The target is an esterase from Bacteroidota, and the sequence shown may be one domain of it. The binder, an antibody Fv, meets a site made of strands, the end of a helix and adjoining loops, where acidic and hydrophobic side chains lie close together.

Target: MNALCQNTLVSHLGIKVTHLAEGEVLATMPVDDRTRQPMGFLHGGASLAFAETVASIGSLLITDLEAYDIFGTQVSGNHLRSVRSGEVYARASLLHKGRSSHLWDCTISDPRGKLIASIRVVITIVKKR

Starting design: VH: QVQLKESGPGLVAPSQSLSITCTVSGFSLSSGAIHWVRQPPGKGLEWLGVIYSARITQYNSALMSRLSINRDNSKSQVFLKLNSLQTDDTAIYYCARIFIMRNVAEAYWGQGTLVTVSA VL: DIQMTQSPASLSASVGETVTITCRASENIYDYLAWYQHKQGKSPQLLVYNAAKLEEGVPSRFSGSGSGTQFSLKINSLQPEDFGSYYCQHTYMSPYTFGGGTKLEIK

Folding the sequences together gives this model.
């Protein structure tokens, strides 16, 4: 999985998948000059991109890609705590596997397990033409 | 009722290739991953690999140069191929549907098929 | 790759006794650990997943515990049907390696 993300936004943000299973994905993202906002904190948009990436990878794994395409169609998040350095950890858990959509719950935490952001991601499943 | 059944050659000569078919029923193969596990005589269980719905595969590091796993969802079948057989590839080979989430797990195993690699 | 070291390799016990089997991971696997029972001539059977969660249909005399790198399977009040082999397997990241197994024999 990580090798397929080379030369994409995923690798540019330094996102690495550390656990990949049906319905559950863990990953890390650095907090550094790639992901910080101008005031020196982890950018909220980087957190949203992180969650969408992790959820999309989760949906890719459980989708027959010869028959279907997947697209992130909604990302909604609450940013609860700031971080200036180190790494953050995402956990995406599948809440609903529908015929046309997947709903993922994604939490982003610091190394001590403190909640940084709470994010919901909708992945739409579309039959290929 | 989810069921898996392995079908293999029984006896194979060294240096040849092993092909085993896992036939799945009671479960849509397109919606789930299938694992392969073997047990050599007198030894423990050895995880061989997995093929996901996306046809992404992951393999045991020691075997990955000789091992391939493929699927045909329309036939409800998964295929294991192991090349360049040696006598220590003798084992009972299993396919399994293993799905573990936070608070729910499903584990369905085939009955296994014995493959003997002997000159 | 993550190595799983399981002990003891074999164990003899009487019906009614309590036994504990241990499994150590070479690196942190959080709680991504499963326990299987494997009897001669049968397919493996999942007993415990995510370190401590009992699979449906498994008797409550089985329990799992641990996190990080140290894990245990405990069998209270052994029954005749409990003898056989036991394996841990991590479910954290590929390759999903098994422990070496524990053969439980009834005296």
């Amino acid at each position: 999985m990580n090798a397929l993300c080379q030369n994409t936004l995923v690798s540019h943000l330094g996102i690495k998948v550390t656990h990949l299973a049906e319905g559950e994905v863990l990953a890390t993202m650095p907090v550094d000059d790639r992901t910080r906002q101008p005031m020196g904190f982890l950018h909220g948009g980087a957190s949203l991109a992180f969650a969408e990436t992790v959820a999309s990878i989760g949906s890719l794994l459980i989708t027959d890609l010869e028959a279907y395409d997947i697209f992130g169609t909604q990302v909604s998040g609450n940013h609860l705590r700031s971080v200036r350095s180190g790494e953050v950890y995402a956990r995406a858990s599948l809440l609903h596997k529908g015929r046309s959509s997947h709903l993922w719950d994604c939490t982003i935490s610091d190394p001590r397990g403190k909640l940084i952001a709470s994010i919901r991601v909708v992945i739409t499943i579309v039959k290929k033409r | 009722q989810v069921q898996l059944k392995e079908s293999g050659p029984g006896l194979v000569a060294p240096s040849q290739s092993l092909s085993i078919t896992c036939t799945v029923s009671g479960f849509s193969l397109s919606s789930g991953a299938i694992h392969w596990v073997r047990q050599p005589p007198g030894k423990g269980l050895e995880w061989l690999g997995v093929i996901y719905s996306a046809r992404i595969t992951q393999y045991n590091s020691a075997l990955m140069s000789r091992l391939s796993i493929n699927r045909d969802n329309s036939k409800s079948q998964v295929f294991l191929k192991l090349n360049s057989l040696q006598t220590d590839d003798t084992a009972i080979y299993y396919c399994a549907r293993i799905f573990i989430m936070r608070n729910v797990a499903e584990a369905y195993w085939g009955q296994g098929t014995l493959v003997t690699v002997s000159a | 790759d993550i190595q799983m070291t399981q002990s003891p390799a074999s164990l003899s016990a009487s019906v009614g006794e309590t036994v504990t089997i241990t499994c150590r991971a070479s690196e942190n696997i959080y709680d991504y650990l499963a326990w299987y029972q494997h009897k001669q001539g049968k397919s493996p059977q999942l007993l415990v997943y995510n370190a401590a969660k009992l699979e449906e249909g498994v008797p409550s005399r089985f329990s799992g515990s641990g996190s990080g790198t140290q894990f245990s399977l405990k069998i209270n009040s052994l029954q005749p049907e409990d003898f056989g082999s036991y394996y841990c397997q991590h479910t954290y990241m590929s390759p999903y390696t098994f422990g070496g197994g524990t053969k439980l024999e009834i005296k």

Residues are numbered sequentially along each chain, not by an antibody convention. All structures and outcomes here are computed predictions, and real binding may differ.

## Heavy-chain I100Y

Does heavy-chain I100Y leave binding better or worse than in the starting design? Neither; predicted binding is about equal. Isoleucine and tyrosine both only graze target E22 from CDR-H3, so the ring seems to add little. Heavy-chain R102 trades its proximity to like-charged target R91 for a salt bridge with target D105, without net benefit. I100 stays.

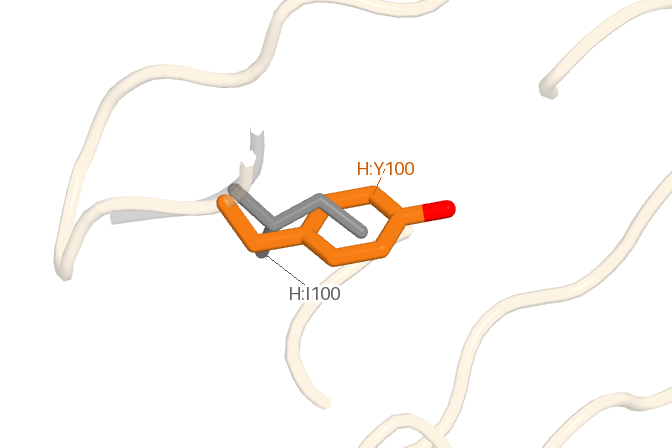
Heavy-chain I100Y, with the old side chain gray and the new one orange; target residues are blue in these close-ups, but none is near enough to appear here. In every panel, a dashed line is a polar contact in that particular model; a bond that most other predictions lack is treated as absent in the text.

## Heavy-chain A33P

Is binding impaired by heavy-chain A33P? Yes, in the model it is. The backbone of A33, in CDR-H1, hydrogen-bonds to target E22. Proline has no amide hydrogen to donate and merely rests against the glutamate. Heavy-chain R97 also loses its salt bridge to E22, and new polar contacts elsewhere apparently cannot compensate. A33 stays.

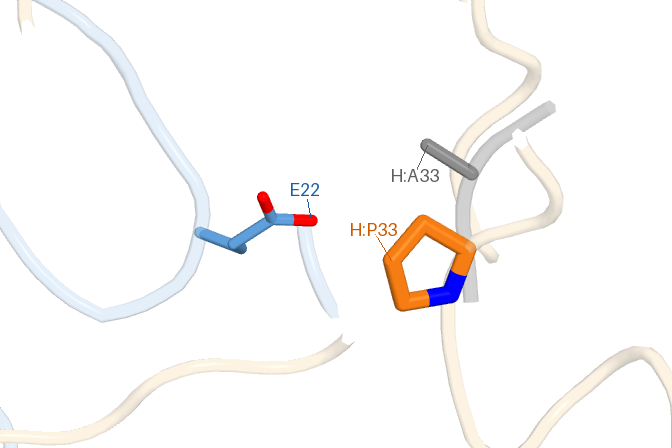
Heavy-chain A33P beside target E22.

## Heavy-chain S53Y/F99G

Does heavy-chain S53Y/F99G give better affinity than the best design so far? No, predicted affinity is about equal. In CDR-H2, tyrosine extends serine's contact with target I62 and T63 to D64. In CDR-H3, glycine gives up phenylalanine's packing against target E22. Gains and losses may cancel, but the replacements cannot be judged separately. Neither is kept.

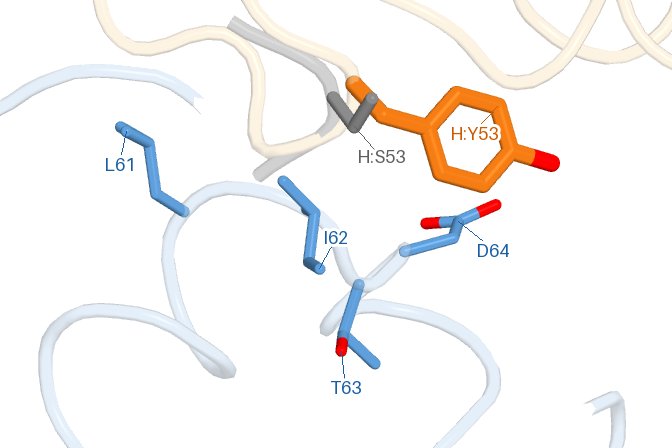
Heavy-chain S53Y with target L61, I62, T63 and D64.

## Heavy-chain S30H

Does heavy-chain S30H strengthen binding? No, modelled binding stays about the same. Serine in CDR-H1 hardly reaches target D64, whereas histidine lies against it and forms a hydrogen bond. That bond may do little more than replace one with water. S30 stays.

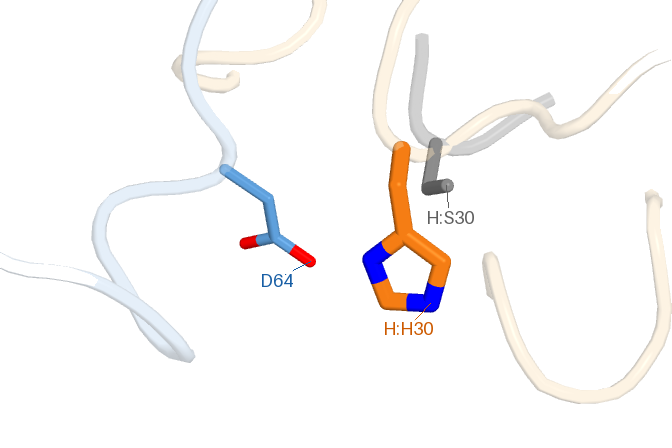
Heavy-chain S30H beside target D64.

## Heavy-chain R55L

Is heavy-chain R55L an upgrade? No, it is a predicted downgrade. This CDR-H2 arginine forms salt bridges with target D64 and E66. Leucine still touches E66 but offers no charge, which suggests that this acidic loop prefers a positive partner. R55 stays.

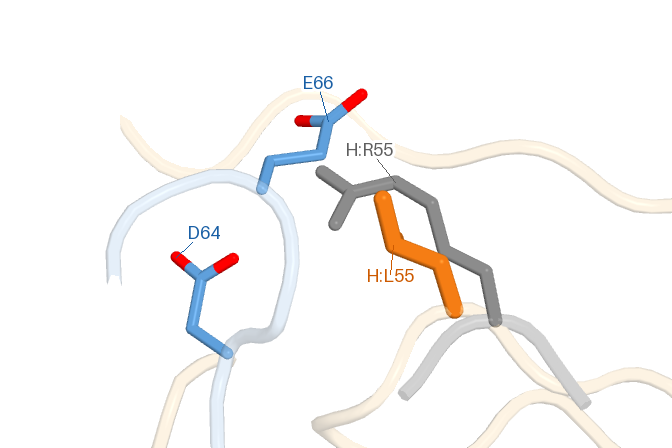
Heavy-chain R55L with target D64 and E66.

## Heavy-chain L29D/Y52F

Would you expect heavy-chain L29D/Y52F to destabilise the complex? No, the complex is likely stabilised. In CDR-H1, leucine has no lasting target contact, while aspartate forms a salt bridge with target K97, which loses its hydrogen bond to the heavy-chain S31 backbone. In CDR-H2, phenylalanine sits against target E22 and L61 as tyrosine does, so the hydroxyl looks dispensable. Either replacement could account for the gain, and both enter the best design so far.

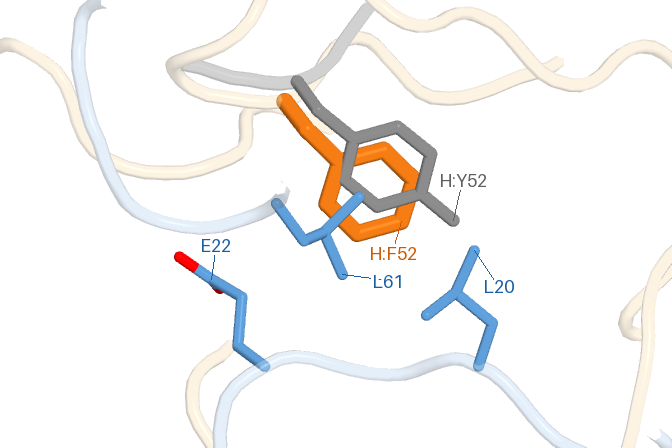
Heavy-chain Y52F with target L20, E22 and L61.

## Heavy-chain G32Y

Does heavy-chain G32Y leave binding better or worse than in the best design so far? Worse, the model predicts. Both residues only brush target E22, and the contacts do not explain the decline. CDR-H1 may need glycine's small size or flexibility here. G32 stays.

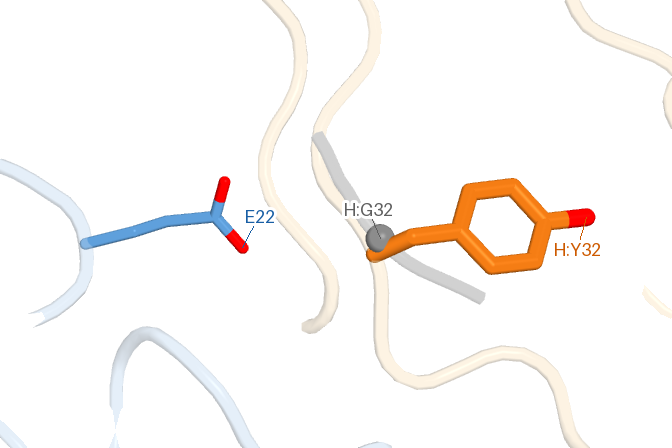
Heavy-chain G32Y near target E22.

## Light-chain Y32V

Is binding impaired by light-chain Y32V? Yes, predicted binding suffers. This CDR-L1 tyrosine lies across target H19, E24 and L26 and hydrogen-bonds to E24. Valine, short and without a hydroxyl, holds none of these contacts, and heavy-chain R102 switches its salt bridge from target E24 to D105. The patch appears to suit a large ring with a polar tip. Y32 stays.

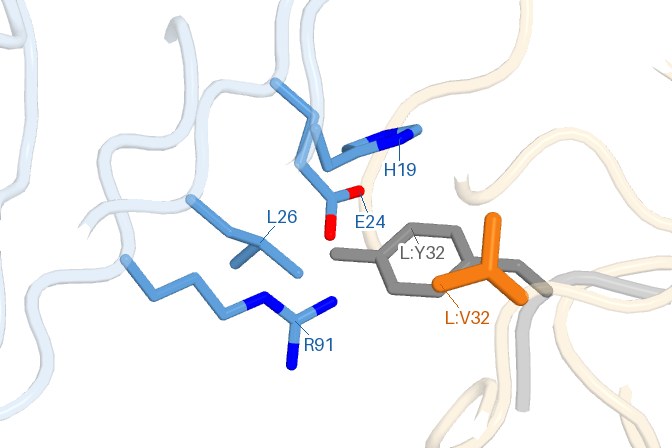
Light-chain Y32V with target H19, E24, L26 and R91.

## Heavy-chain A54V

Does heavy-chain A54V give better affinity than the best design so far? No, predicted affinity is far poorer. Alanine in CDR-H2 nestles against target L61 and L65, with a backbone-to-backbone hydrogen bond to L61. Valine touches both leucines but loses the bond, perhaps because its branched side chain holds the backbones apart. A54 stays.

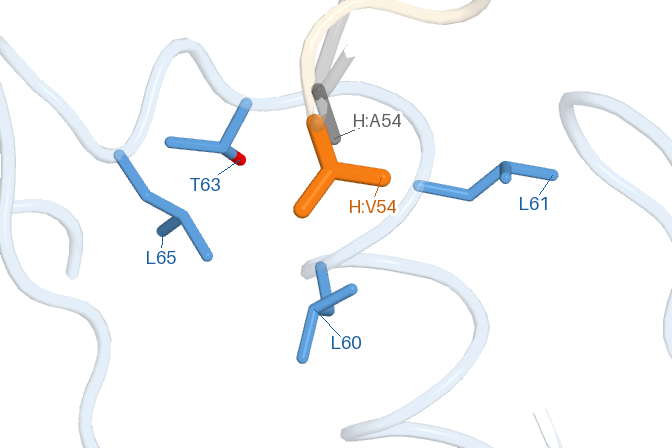
Heavy-chain A54V with target L60, L61, T63 and L65.

## Heavy-chain M101V

Does heavy-chain M101V strengthen binding? No, modelled binding weakens. Methionine reaches from CDR-H3 to target L94, whereas the shorter valine meets target G23. The salt bridge from heavy-chain R102 to target E24 and the hydrogen bond from framework heavy-chain N73 to target D64 also disappear, so the cost may come from a wider shift in fit. M101 stays.

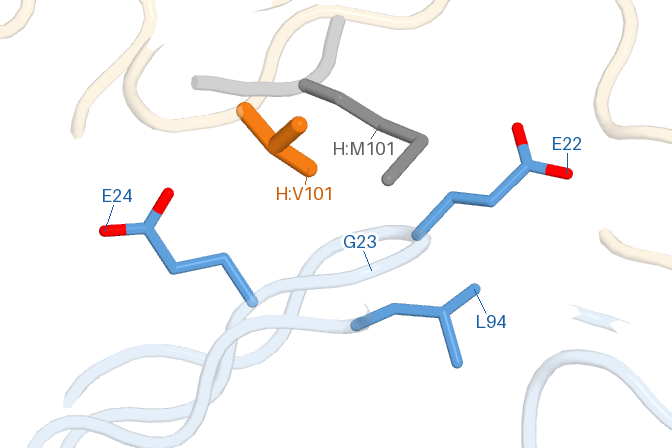
Heavy-chain M101V with target E22, G23, E24 and L94.

## Heavy-chain R97K

Is heavy-chain R97K an upgrade? No, it is a large predicted downgrade. Arginine at the base of CDR-H3 forms a salt bridge with target E22, but lysine finds no stable target contact despite its equal charge. Arginine's reach and broad guanidinium group probably matter. R97 stays.

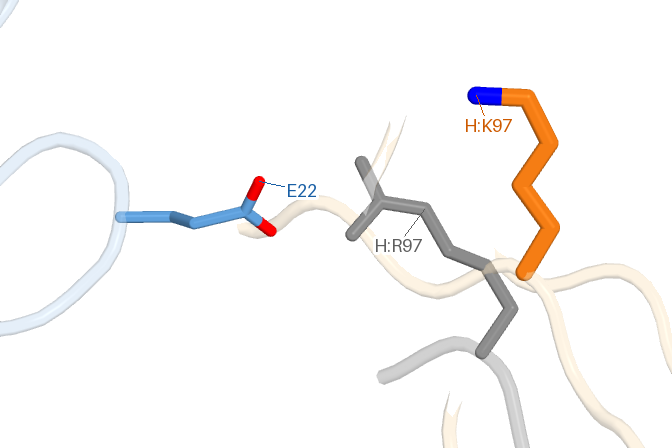
Heavy-chain R97K near target E22.

## Heavy-chain A54I

Would you expect heavy-chain A54I to destabilise the complex? Yes, the complex is likely much less stable. Isoleucine adds target L60 to alanine's contacts with L61 and L65 but, like valine, loses the backbone bond to L61. Heavy-chain R102 also parts from target E24. Extra hydrophobic contact does not seem to repay the crowding. A54 stays.

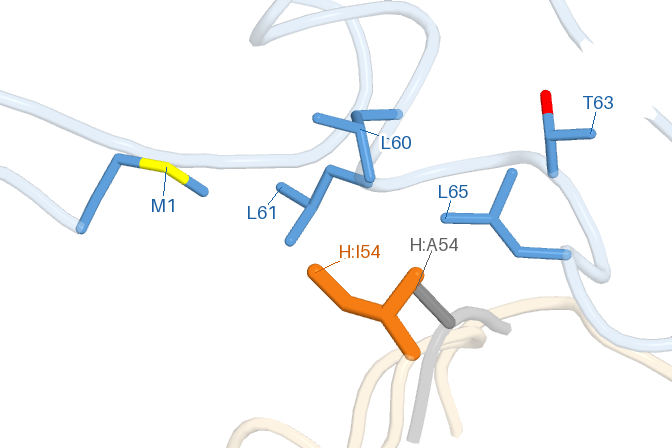
Heavy-chain A54I with target M1, L60, L61, T63 and L65.

## Heavy-chain D29F/F52L

Does heavy-chain D29F/F52L leave binding better or worse than in the best design so far? Far worse, by prediction. Phenylalanine at 29 forfeits the salt bridge to target K97, and leucine at 52 keeps target L61 but no longer touches E22. Nearby, heavy-chain A54 loses its backbone bond to L61 and its contact with target L65. The blame cannot be divided, and D29 and F52 both stay.

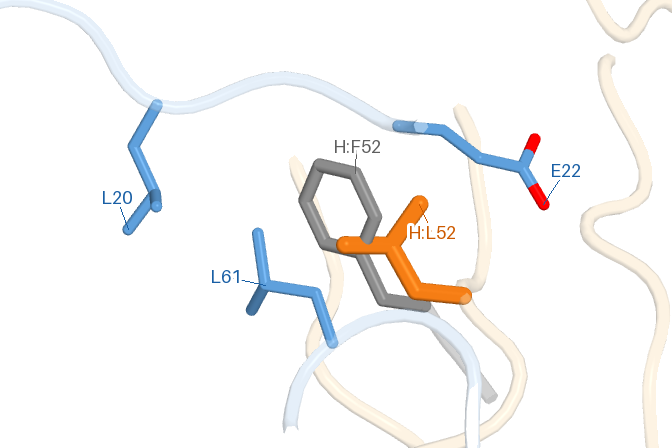
Heavy-chain F52L with target L20, E22 and L61.

## Heavy-chain S53V

Is binding impaired by heavy-chain S53V? Not at all; predicted binding is enhanced. Valine retains serine's contacts with target I62 and T63, adds D64, and forms a backbone-to-backbone hydrogen bond with L61. The earlier tyrosine, paired with F99G, also reached D64 but lacked this bond, so a compact hydrophobic residue may seat CDR-H2 more snugly. V53 joins the best design so far.

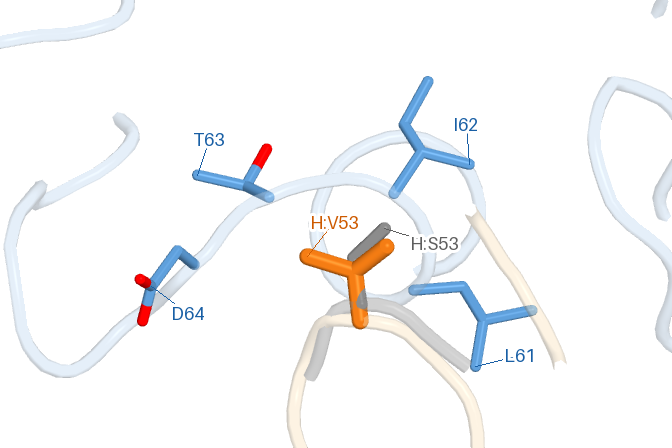
Heavy-chain S53V with target L61, I62, T63 and D64.

## Heavy-chain A33P with V53 in place

Does heavy-chain A33P now give better affinity than the best design so far? No, predicted affinity is far poorer. Proline again removes the backbone hydrogen bond to target E22, and the heavy-chain R97 salt bridge again goes with it. A new salt bridge from light-chain D31 to target R91 is apparently no substitute. A33 stays.

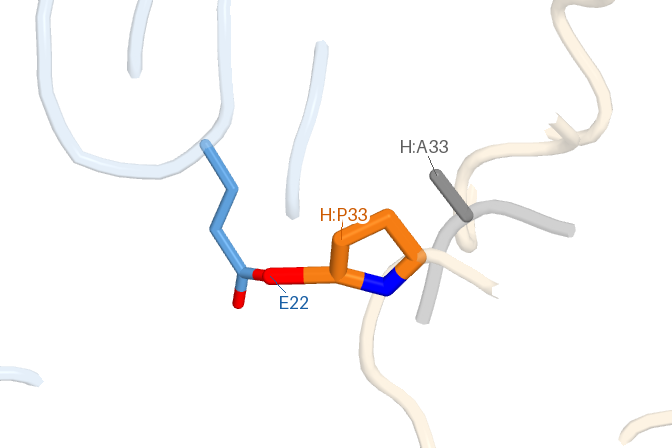
Heavy-chain A33P beside target E22.

## Heavy-chain A33V/light-chain A52N

Does heavy-chain A33V/light-chain A52N strengthen binding? No, modelled binding is much weaker. Valine touches target E22 but loses alanine's backbone bond, although it has an amide hydrogen to offer. Light-chain position 52, in CDR-L2, has no consistent target contact with either residue. The proline results make valine the likelier cause, though this pairing cannot prove it. Neither is kept.

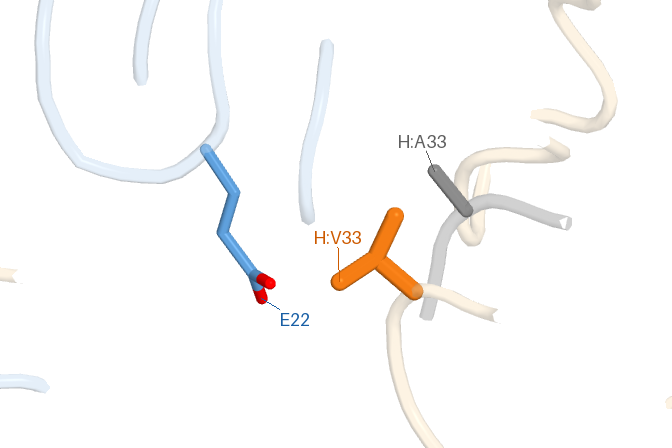
Heavy-chain A33V beside target E22.

## Heavy-chain A54S

Is heavy-chain A54S an upgrade? Yes, a predicted upgrade. Serine preserves alanine's contacts with target L61 and L65, and its hydroxyl hydrogen-bonds to the L61 backbone in place of the backbone-to-backbone bond. Unlike valine and isoleucine, it seems small enough to fit while also supplying a polar partner. S54 is kept.

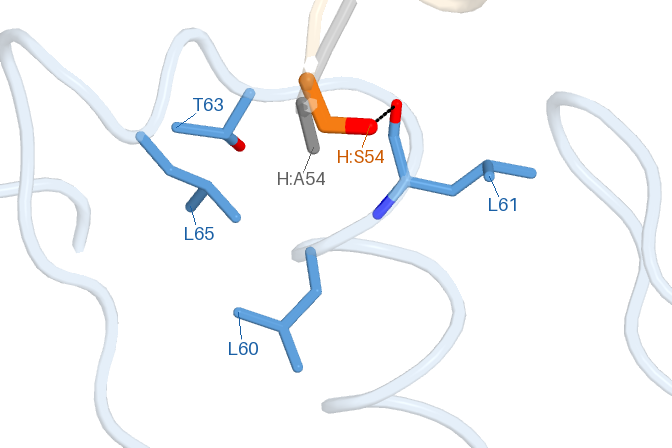
Heavy-chain A54S with target L60, L61, T63 and L65.

## What the target wants

The best design overall carries heavy-chain L29D/Y52F/S53V/A54S and is predicted to bind far better than the starting design, with a confidently modelled interface.

Final design: VH: QVQLKESGPGLVAPSQSLSITCTVSGFSDSSGAIHWVRQPPGKGLEWLGVIFVSRITQYNSALMSRLSINRDNSKSQVFLKLNSLQTDDTAIYYCARIFIMRNVAEAYWGQGTLVTVSA VL: DIQMTQSPASLSASVGETVTITCRASENIYDYLAWYQHKQGKSPQLLVYNAAKLEEGVPSRFSGSGSGTQFSLKINSLQPEDFGSYYCQHTYMSPYTFGGGTKLEIK

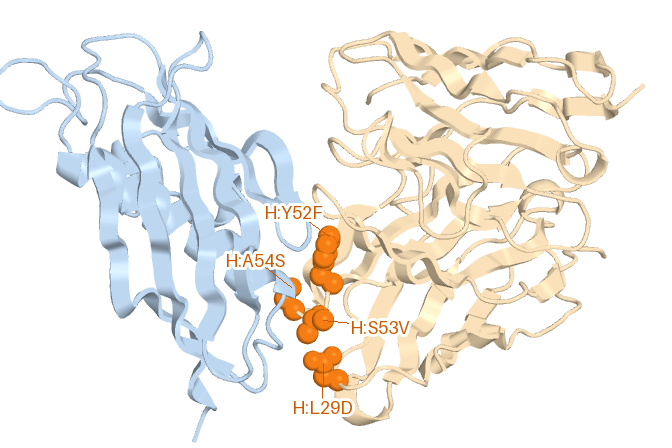
The whole final complex, with the target pale blue, the binder pale orange and the side chains that differ from the start as orange spheres.

Around target E22, the predictions favor heavy-chain R97 for its salt bridge and a small heavy-chain A33 whose backbone can donate a hydrogen bond. Along target L61 to E66, they favor a heavy-chain run of aromatic F52, compact hydrophobic V53, small polar S54 and positive R55. Target H19, E24 and L26 suit light-chain Y32, with heavy-chain R102 also pairing with E24.

Heavy-chain G32 and M101 are preferred to the alternatives tried. The value of heavy-chain D29 is less certain, since it arrives together with F52 and its salt bridge to target K97 is absent from the final model.

The predictions argue against branched bulk at heavy-chain 54, proline and probably valine at heavy-chain 33, lysine at heavy-chain 97, and giving up the charge at heavy-chain 55 or the ring at light-chain 32. Larger side chains at heavy-chain 30 and 100 bring no predicted gain.